# A nanobody against a Bacteroidales nucleotidyltransferase domain protein

The target, a nucleotidyltransferase domain-containing protein from Bacteroidales: MALFSAMQKYLASIPVLRAWVFGSFARGEETPGSDLDLLVDYDPSSNVSLLDIIRYKKKLEIVIGRDVDLVENGYLKPFAVPSADRDKYLVYER

The starting binder, a nanobody (VHH): DVQLQASGGGSVQAGGSLRLSCVASQNIEDFLSLGWYRQVPGSQRERVALIVFEFTRYAGSVEGRFTISRDNAKNSIYLQMNNLKPEDSAVYYCRASGVNEYWGQGTQVTVSS

Modelled complex:
């Protein structure tokens, strides 16, 4: 299955409303060792736990074939917000 | 091992157009990022246009003039370059990135005033 389609299919199976790529991949600066940085909006009615997020991250890493940094929108550290807002682009929307 | 073969470069006068092609030896849907970069001797390689997953992004200096596209059936990536300017002269390299990173051999674009 194509990598983009596989990612879309998995995200559709969990309570994610939107996802963006940001960071080095969004800028085309990634190296083979770079994480894929994903910013996500979870469905607020779904009561997503920390354990759920860990599971989602691990499953995404299997689907994508590299380490994933899965960050909830609004939970980026303050110093990272300006660059993420500049670089991000939407890759999934329910 | 993935091979990328770039072509379509050449000489053109300012205001002209060129279309670059890059053919991959494997399915380009297996890559996270596809793109075109360019380099002038003595300078760092500059990002020109990207497709990350299915979404495009351009350097500000080429936005509105260049279009990146892909044909998954032909395992090919394209760069349509319109309204070319002398400052667009460079060697253009295609890149495919996922688990690993692969580069084409480059194709020279020369724009005369």
């Amino acid at each position: 299955m194509a990598l983009f389609s596989a990612m879309q299919k998995y995200l559709a199976s969990i309570p994610v409303l939107r996802a963006w790529v940001f960071g080095s991949f969004a800028r085309g600066e990634e190296t083979p060792g770079s994480d894929l940085d994903l910013l996500v909006d979870y469905d607020p009615s779904s009561n997503v736990s920390l354990l759920d997020i860990i599971r989602y991250k691990k499953k995404l890493e299997i689907v994508i074939g590299r380490d994933v940094d899965l960050v909830e929108n609004g939970y980026l550290k303050p110093f990272a917000v300006p660059s993420a807002d500049r670089d991000k682009y939407l890759v999934y929307e329910r | 091992d993935v091979q990328l073969q770039a072509s379509g470069g050449g000489s053109v006068q300012a205001g002209g157009s060129l279309r670059l092609s890059c053919v991959a030896s494997q399915n380009i849907e297996d890559f996270l990022s596809l793109g075109w970069y360019r380099q002038v001797p003595g300078s760092q390689r500059e990002r020109v246009a990207l497709i990350v997953f299915e979404f495009t992004r351009y350097a500000g200096s080429v936005e509105g003039r260049f279009t990146i596209s892909r044909d998954n059936a032909k395992n090919s990536i394209y760069l349509q370059m319109n309204n070319l300017k002398p400052e667009d002269s460079a060697v253009y390299y295609c890149r495919a990135s996922g688990v690993n990173e692969y580069w084409g051999q480059g194709t020279q674009v020369t724009v005369s005033s």

The site has a hydrophobic region, where the target's helical Leu3, Phe4 and Met7 meet its strand residues Val21, Leu36, Tyr89 and Val91. It also takes in a largely polar stretch from Phe25 to Pro32, along with Ile64 to Arg66. All three CDRs and some framework residues of the binder make contact. Residues are numbered sequentially along each chain, without an antibody numbering scheme.

All structures and binding effects described here are computed predictions, and none is an experimental result. Each mutant is built on and compared with the reference, the best design up to that point.

## CDR1 and the loop contacts

L32Y scores below the reference. The binder's Leu32, in CDR1, lies against the target's Leu3, Phe25, Ile64 and Arg66. With tyrosine the complex cannot be modelled reliably, so the new contacts are unknown. A rigid ring may fit poorly where the smaller, branched leucine sits.

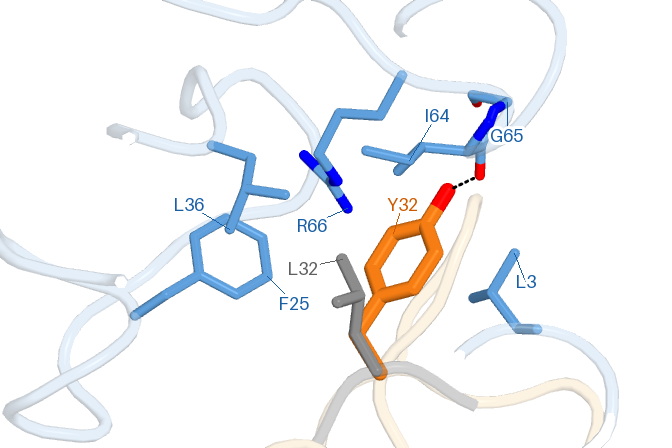
The L32Y edit near target Leu3, Phe25, Ile64 and Arg66, with the old side chain gray, the new one orange and target residues blue. Throughout, dashed lines are the polar contacts of just the one model drawn; some don't hold up in repeat predictions, and the text doesn't count them.

With E54P+G98A, predicted affinity decreases sharply. In the reference, the binder's Glu54 (CDR2) touches target Phe4, and the backbone of its Gly98 (CDR3) hydrogen-bonds to target Arg66. The mutant has no dependable placement. Both edits restrict backbone freedom and could distort a loop, but their effects cannot be separated.

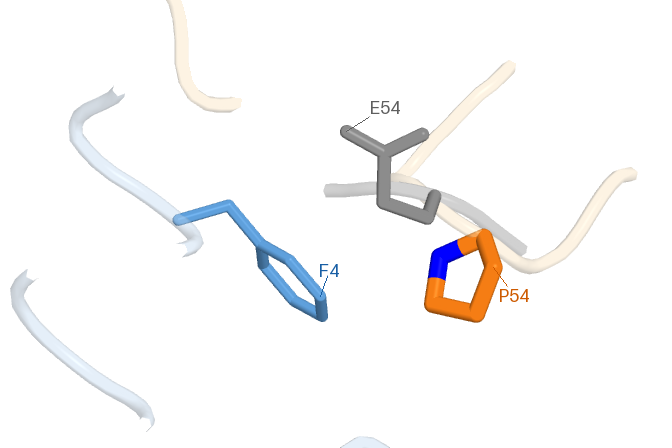
The E54P edit beside target Phe4.

## The stretch from target Phe25 to Pro32

S97L scores above the reference. Ser97, in the binder's CDR3, hydrogen-bonds to target Glu30, whereas leucine lies against Phe25, Glu30, Thr31 and Pro32. Binder Tyr37 and Arg47 also lose hydrogen bonds to the backbone of target Gly28 and Arg27, respectively. The added nonpolar contact probably outweighs these losses, since even a polar stretch offers carbon surfaces to cover. S97L is carried forward.

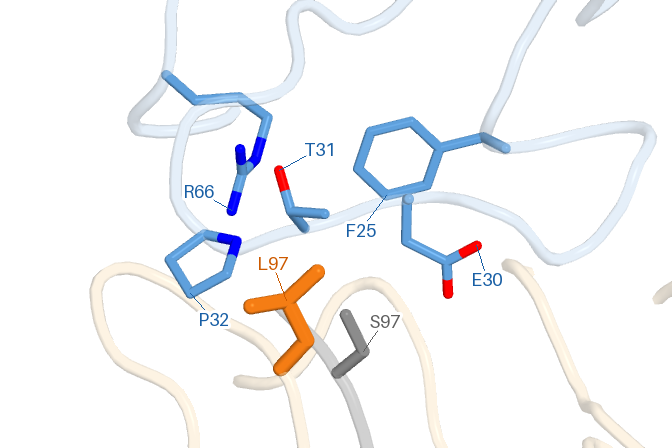
The S97L edit with target Phe25, Glu30, Thr31 and Pro32.

R57M is predicted to be helpful. The binder's Arg57, in CDR2, hydrogen-bonds to the backbone of target Ala26. Methionine gives up that bond and rests along Ala26, Arg27 and Gly28, while binder Phe55 loses touch with target Val91. A flexible, neutral chain may cover this surface without the cost of removing water from a charged group. The reference now contains S97L+R57M.

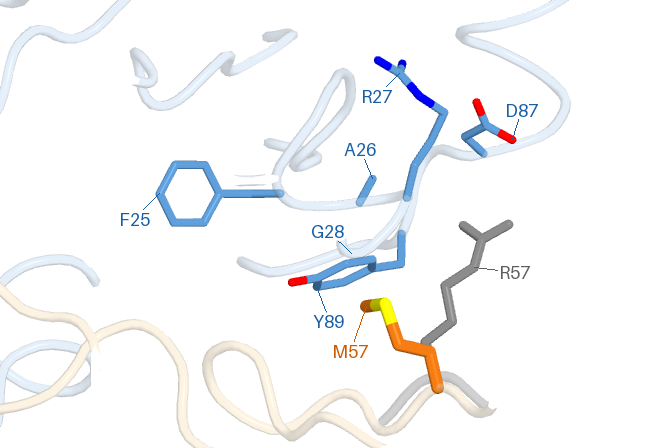
The R57M edit with target Ala26, Arg27 and Gly28.

## The pockets around target Phe25 and Phe4

L32F scores far below the reference. The binder's Leu32 now touches target Leu3, Phe25 and Arg66. Phenylalanine keeps Leu3 and Phe25 but exchanges Arg66 for Ile64, and binder Phe53 loses its contact with target Leu3. These shifts hardly explain so large a drop. Since tyrosine also fares poorly, the likelier obstacle is the ring itself, with or without a hydroxyl.

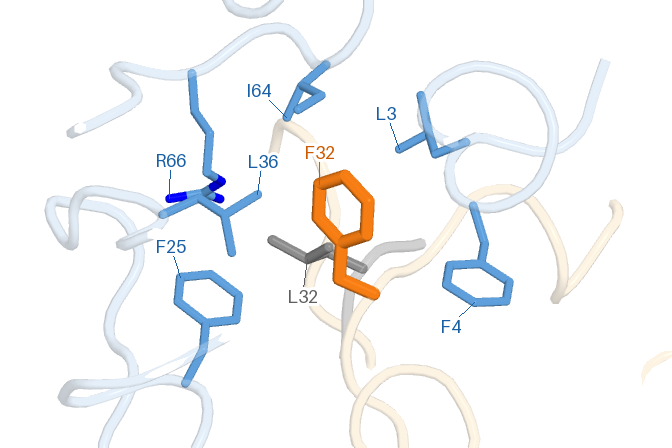
The L32F edit among target Leu3, Phe25, Ile64 and Arg66.

L97F is predicted to be very harmful. The binder's Leu97 fits against target Phe25, Glu30, Thr31 and Pro32, but phenylalanine leaves the binder's position uncertain. Hydrophobicity alone is evidently insufficient, and the broad, flat ring may be the wrong shape.

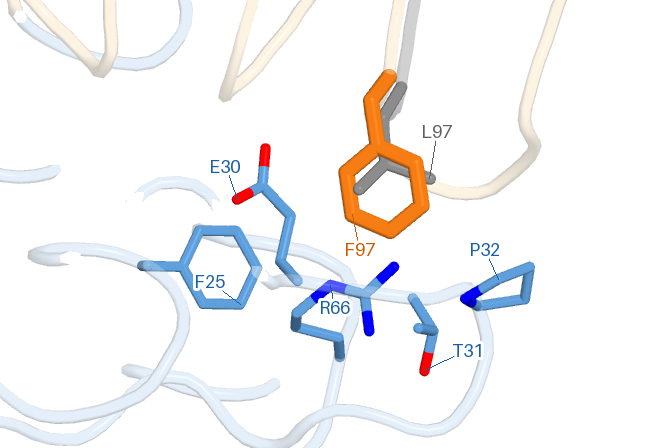
The L97F edit with target Phe25, Glu30, Thr31 and Pro32.

Predicted affinity decreases steeply with F53G. Phe53, in the binder's CDR2, nestles among target Leu3, Phe4, Met7, Val21 and Leu36. Glycine yields no trustworthy model of the complex. Removing the side chain presumably empties this hydrophobic pocket and may also loosen the loop.

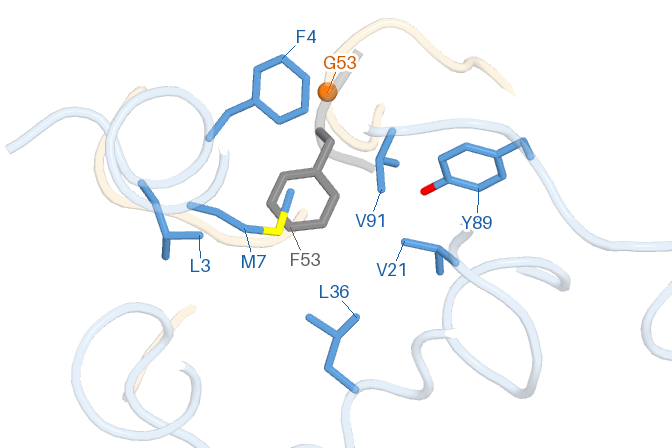
The F53G mutant overlaid on the reference pose, with target Leu3, Phe4, Met7, Val21 and Leu36.

## CDR2 and its neighbours

L50R is predicted to be harmless, scoring about level with the reference. The binder's Leu50, in CDR2, touches target Gly28. Arginine keeps that contact, hydrogen-bonds to the Phe25 backbone and forms a salt bridge with Glu30. Binder Phe55 gains target Phe4 and Val91, and binder Met57 trades Ala26 for Tyr89, but binder Glu29 loses a backbone hydrogen bond with target Leu3. That loss and the cost of desolvating a charge may cancel the gains. The edit is not kept.

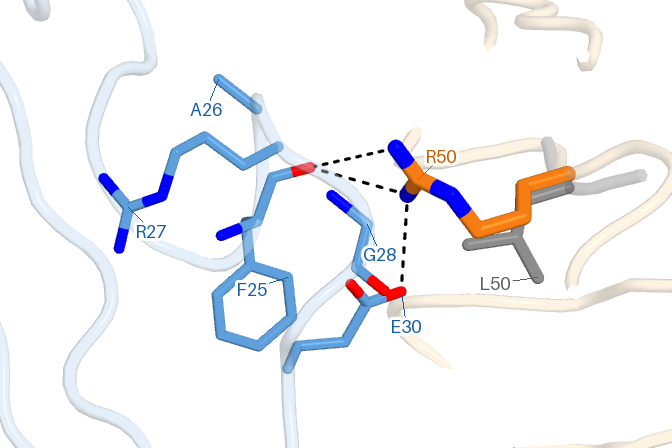
The L50R edit with target Phe25, Gly28 and Glu30.

F53S scores far below the reference. Serine replaces the binder ring held among target Leu3, Phe4, Met7, Val21 and Leu36, and no clear binding arrangement emerges. Like glycine, it is probably too small for the pocket, whose nonpolar walls also offer little to a hydroxyl.

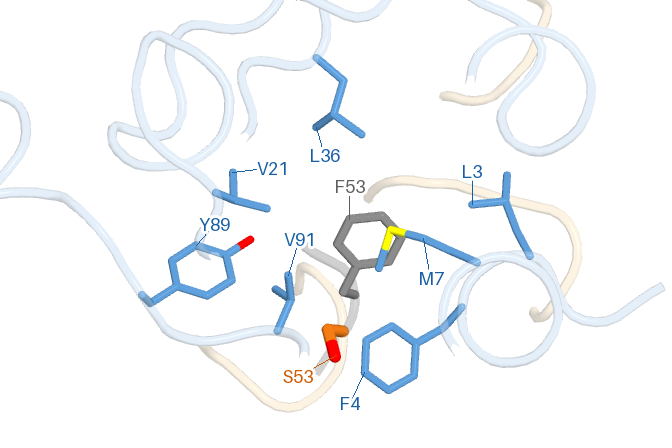
The F53S mutant overlaid on the reference pose, with target Leu3, Phe4, Met7, Val21 and Leu36.

For S33H+L50Q, predicted affinity decreases greatly. In the binder's CDR1, His33 touches and hydrogen-bonds to target Glu30, as serine does. Gln50 exchanges leucine's contact with target Gly28 for a hydrogen bond to the Phe25 backbone. Binder Glu29 separates from target Ala2 and Leu3, and binder Arg47 from Gly28, while binder Glu54 gains Met1 and Phe55 gains Phe4 and Val91. The binder may be seated less well, but the contacts do not show which edit is responsible.

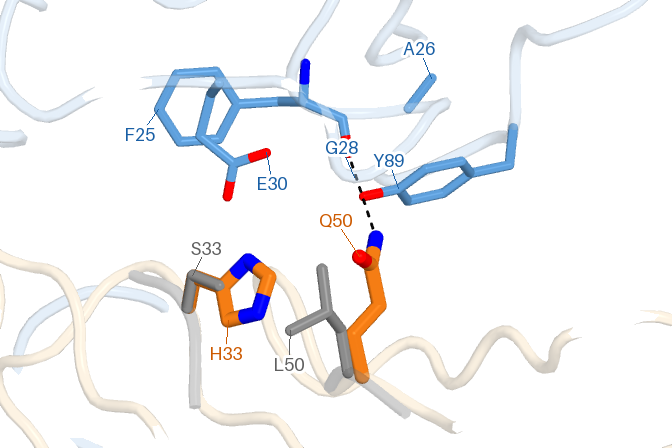
The S33H and L50Q edits with target Phe25, Gly28 and Glu30.

V52I+M57E is predicted to be strongly harmful. The binder's Val52 touches target Phe25 and hydrogen-bonds through its backbone to Tyr89, while its Met57 covers target Ala26 to Gly28. The mutant cannot be placed with confidence. Isoleucine may crowd the site, or glutamate may be repelled by backbone carbonyls and the target's acidic Glu29 and Glu30. Neither edit is tested alone.

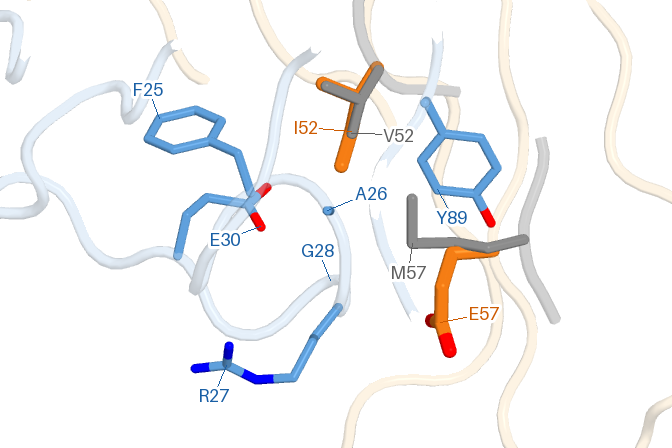
The V52I and M57E edits with target Phe25, Ala26, Arg27, Gly28 and Tyr89.

F53M leaves predicted affinity essentially unchanged. Methionine retains the binder's contacts with target Phe4, Val21 and Leu36, loses Leu3 and Met7, and reaches Val91. Set beside glycine and serine, this suggests that the pocket needs nonpolar bulk, which need not be aromatic. The reference keeps Phe53.

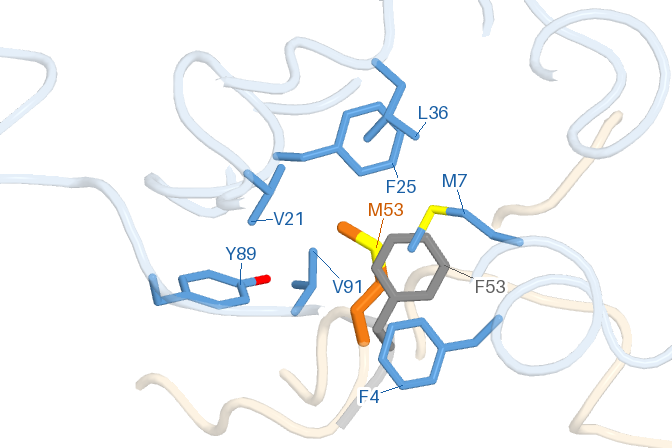
The F53M edit among target Phe4, Met7, Val21, Leu36 and Val91.

## CDR3 and the contacts near target Tyr89

L97R scores far below the reference. The binder's leucine covers target Phe25 and Glu30 to Pro32, and with arginine the modelled complex becomes unreliable, despite the opposite charge nearby on Glu30. As phenylalanine also scores poorly, this spot seems to suit a compact aliphatic group better than a larger side chain.

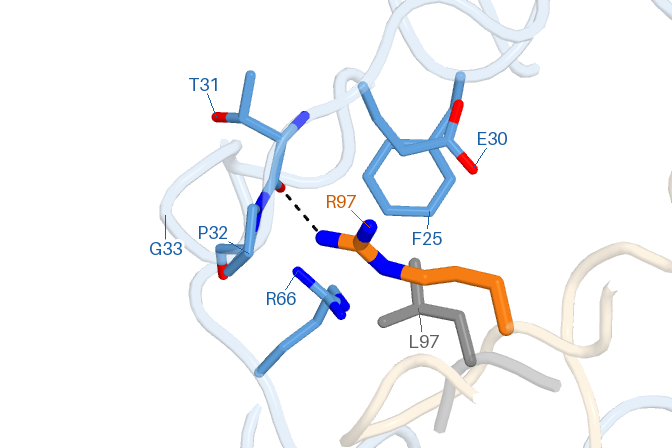
The L97R edit with target Phe25, Glu30, Thr31 and Pro32.

L50I+F55I is predicted to be harmful. The binder's Ile50 still touches target Gly28, its Ile55 still touches Tyr89, and its Met57 gains a contact with Tyr89. The contacts do not account for the decline. Branching next to the backbone could strain CDR2 at either position.

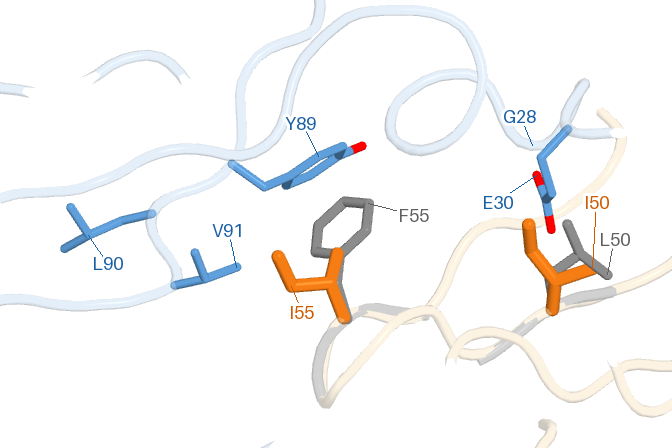
The L50I and F55I edits with target Gly28, Glu30 and Tyr89.

With V52M, predicted affinity decreases. Methionine keeps valine's contact with target Phe25 and also touches Val21 and Tyr89, but the backbone hydrogen bond to Tyr89 disappears. Binder Ser33 sits less closely against target Glu30, and binder Phe53 loses Leu36. The longer chain seems to gain its contacts by displacing its neighbours.

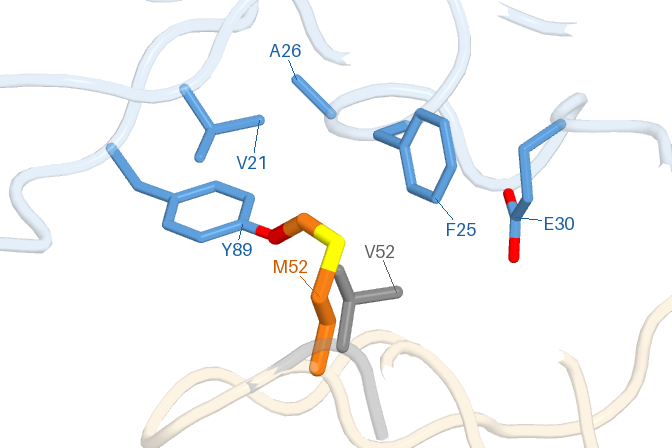
The V52M edit with target Val21, Phe25 and Tyr89.

E54I+F55N scores above the reference. The binder's Ile54 touches target Phe4 and its Asn55 touches Tyr89, as their predecessors do, while its Met57 loses Ala26. With the partners unchanged, the contacts offer little explanation. Isoleucine may suit the Phe4 ring better than a charged glutamate, and asparagine may suit the CDR2 turn, but the credit belongs to the pair. Both edits are kept.

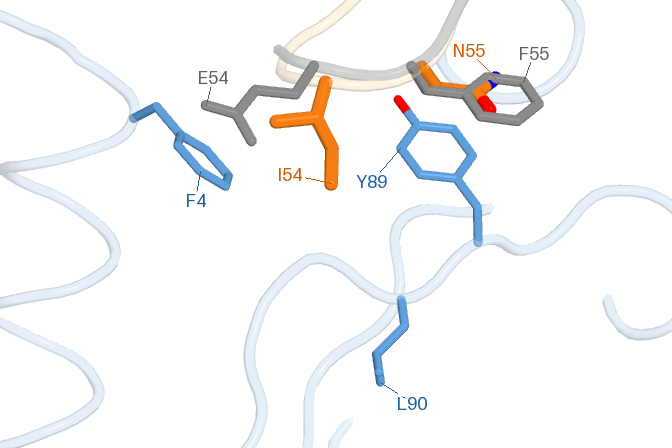
The E54I and F55N edits with target Phe4 and Tyr89.

## The whole interface

The best design carries E54I+F55N+R57M+S97L. It scores far above the starting nanobody, and its interface is modelled with confidence.

Its sequence: DVQLQASGGGSVQAGGSLRLSCVASQNIEDFLSLGWYRQVPGSQRERVALIVFINTMYAGSVEGRFTISRDNAKNSIYLQMNNLKPEDSAVYYCRALGVNEYWGQGTQVTVSS

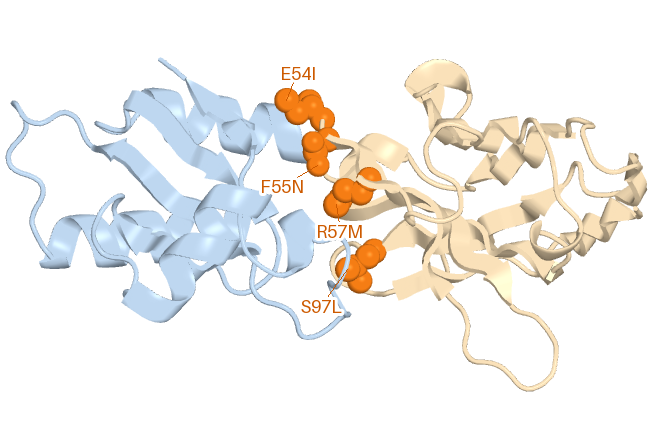
The final complex, with the target pale blue, the binder pale orange and side chains that differ from the start shown as orange spheres.

## What the target wants from a binder

The predictions favor a large nonpolar side chain, phenylalanine or methionine, at binder position 53, in the pocket around target Phe4, Val21 and Leu36. Around target Phe25 they favor modest aliphatic residues: leucine at binder positions 32 and 97, and valine at 52, with its backbone bond to target Tyr89. Methionine is preferred to arginine at binder position 57, and Ile54 with Asn55 is favored as a pair. Position 50 accepts leucine or arginine.

Polar contacts complete the modelled interface. Binder Ser33 and Arg95 engage target Glu30, Arg47 bonds to the backbone of target Gly28, and the backbones of binder Glu29 and Gly98 bond to target Leu3 and Arg66, respectively. Their individual contributions are untested.

On the binder, the predictions argue against aromatic rings at 32, phenylalanine or arginine at 97, glycine or serine at 53, and methionine at 52. The combinations E54P+G98A, S33H+L50Q, V52I+M57E and L50I+F55I are also disfavored. Overall, nonpolar side chains sized to their sites do more for predicted affinity than added bulk or extra polar bonds.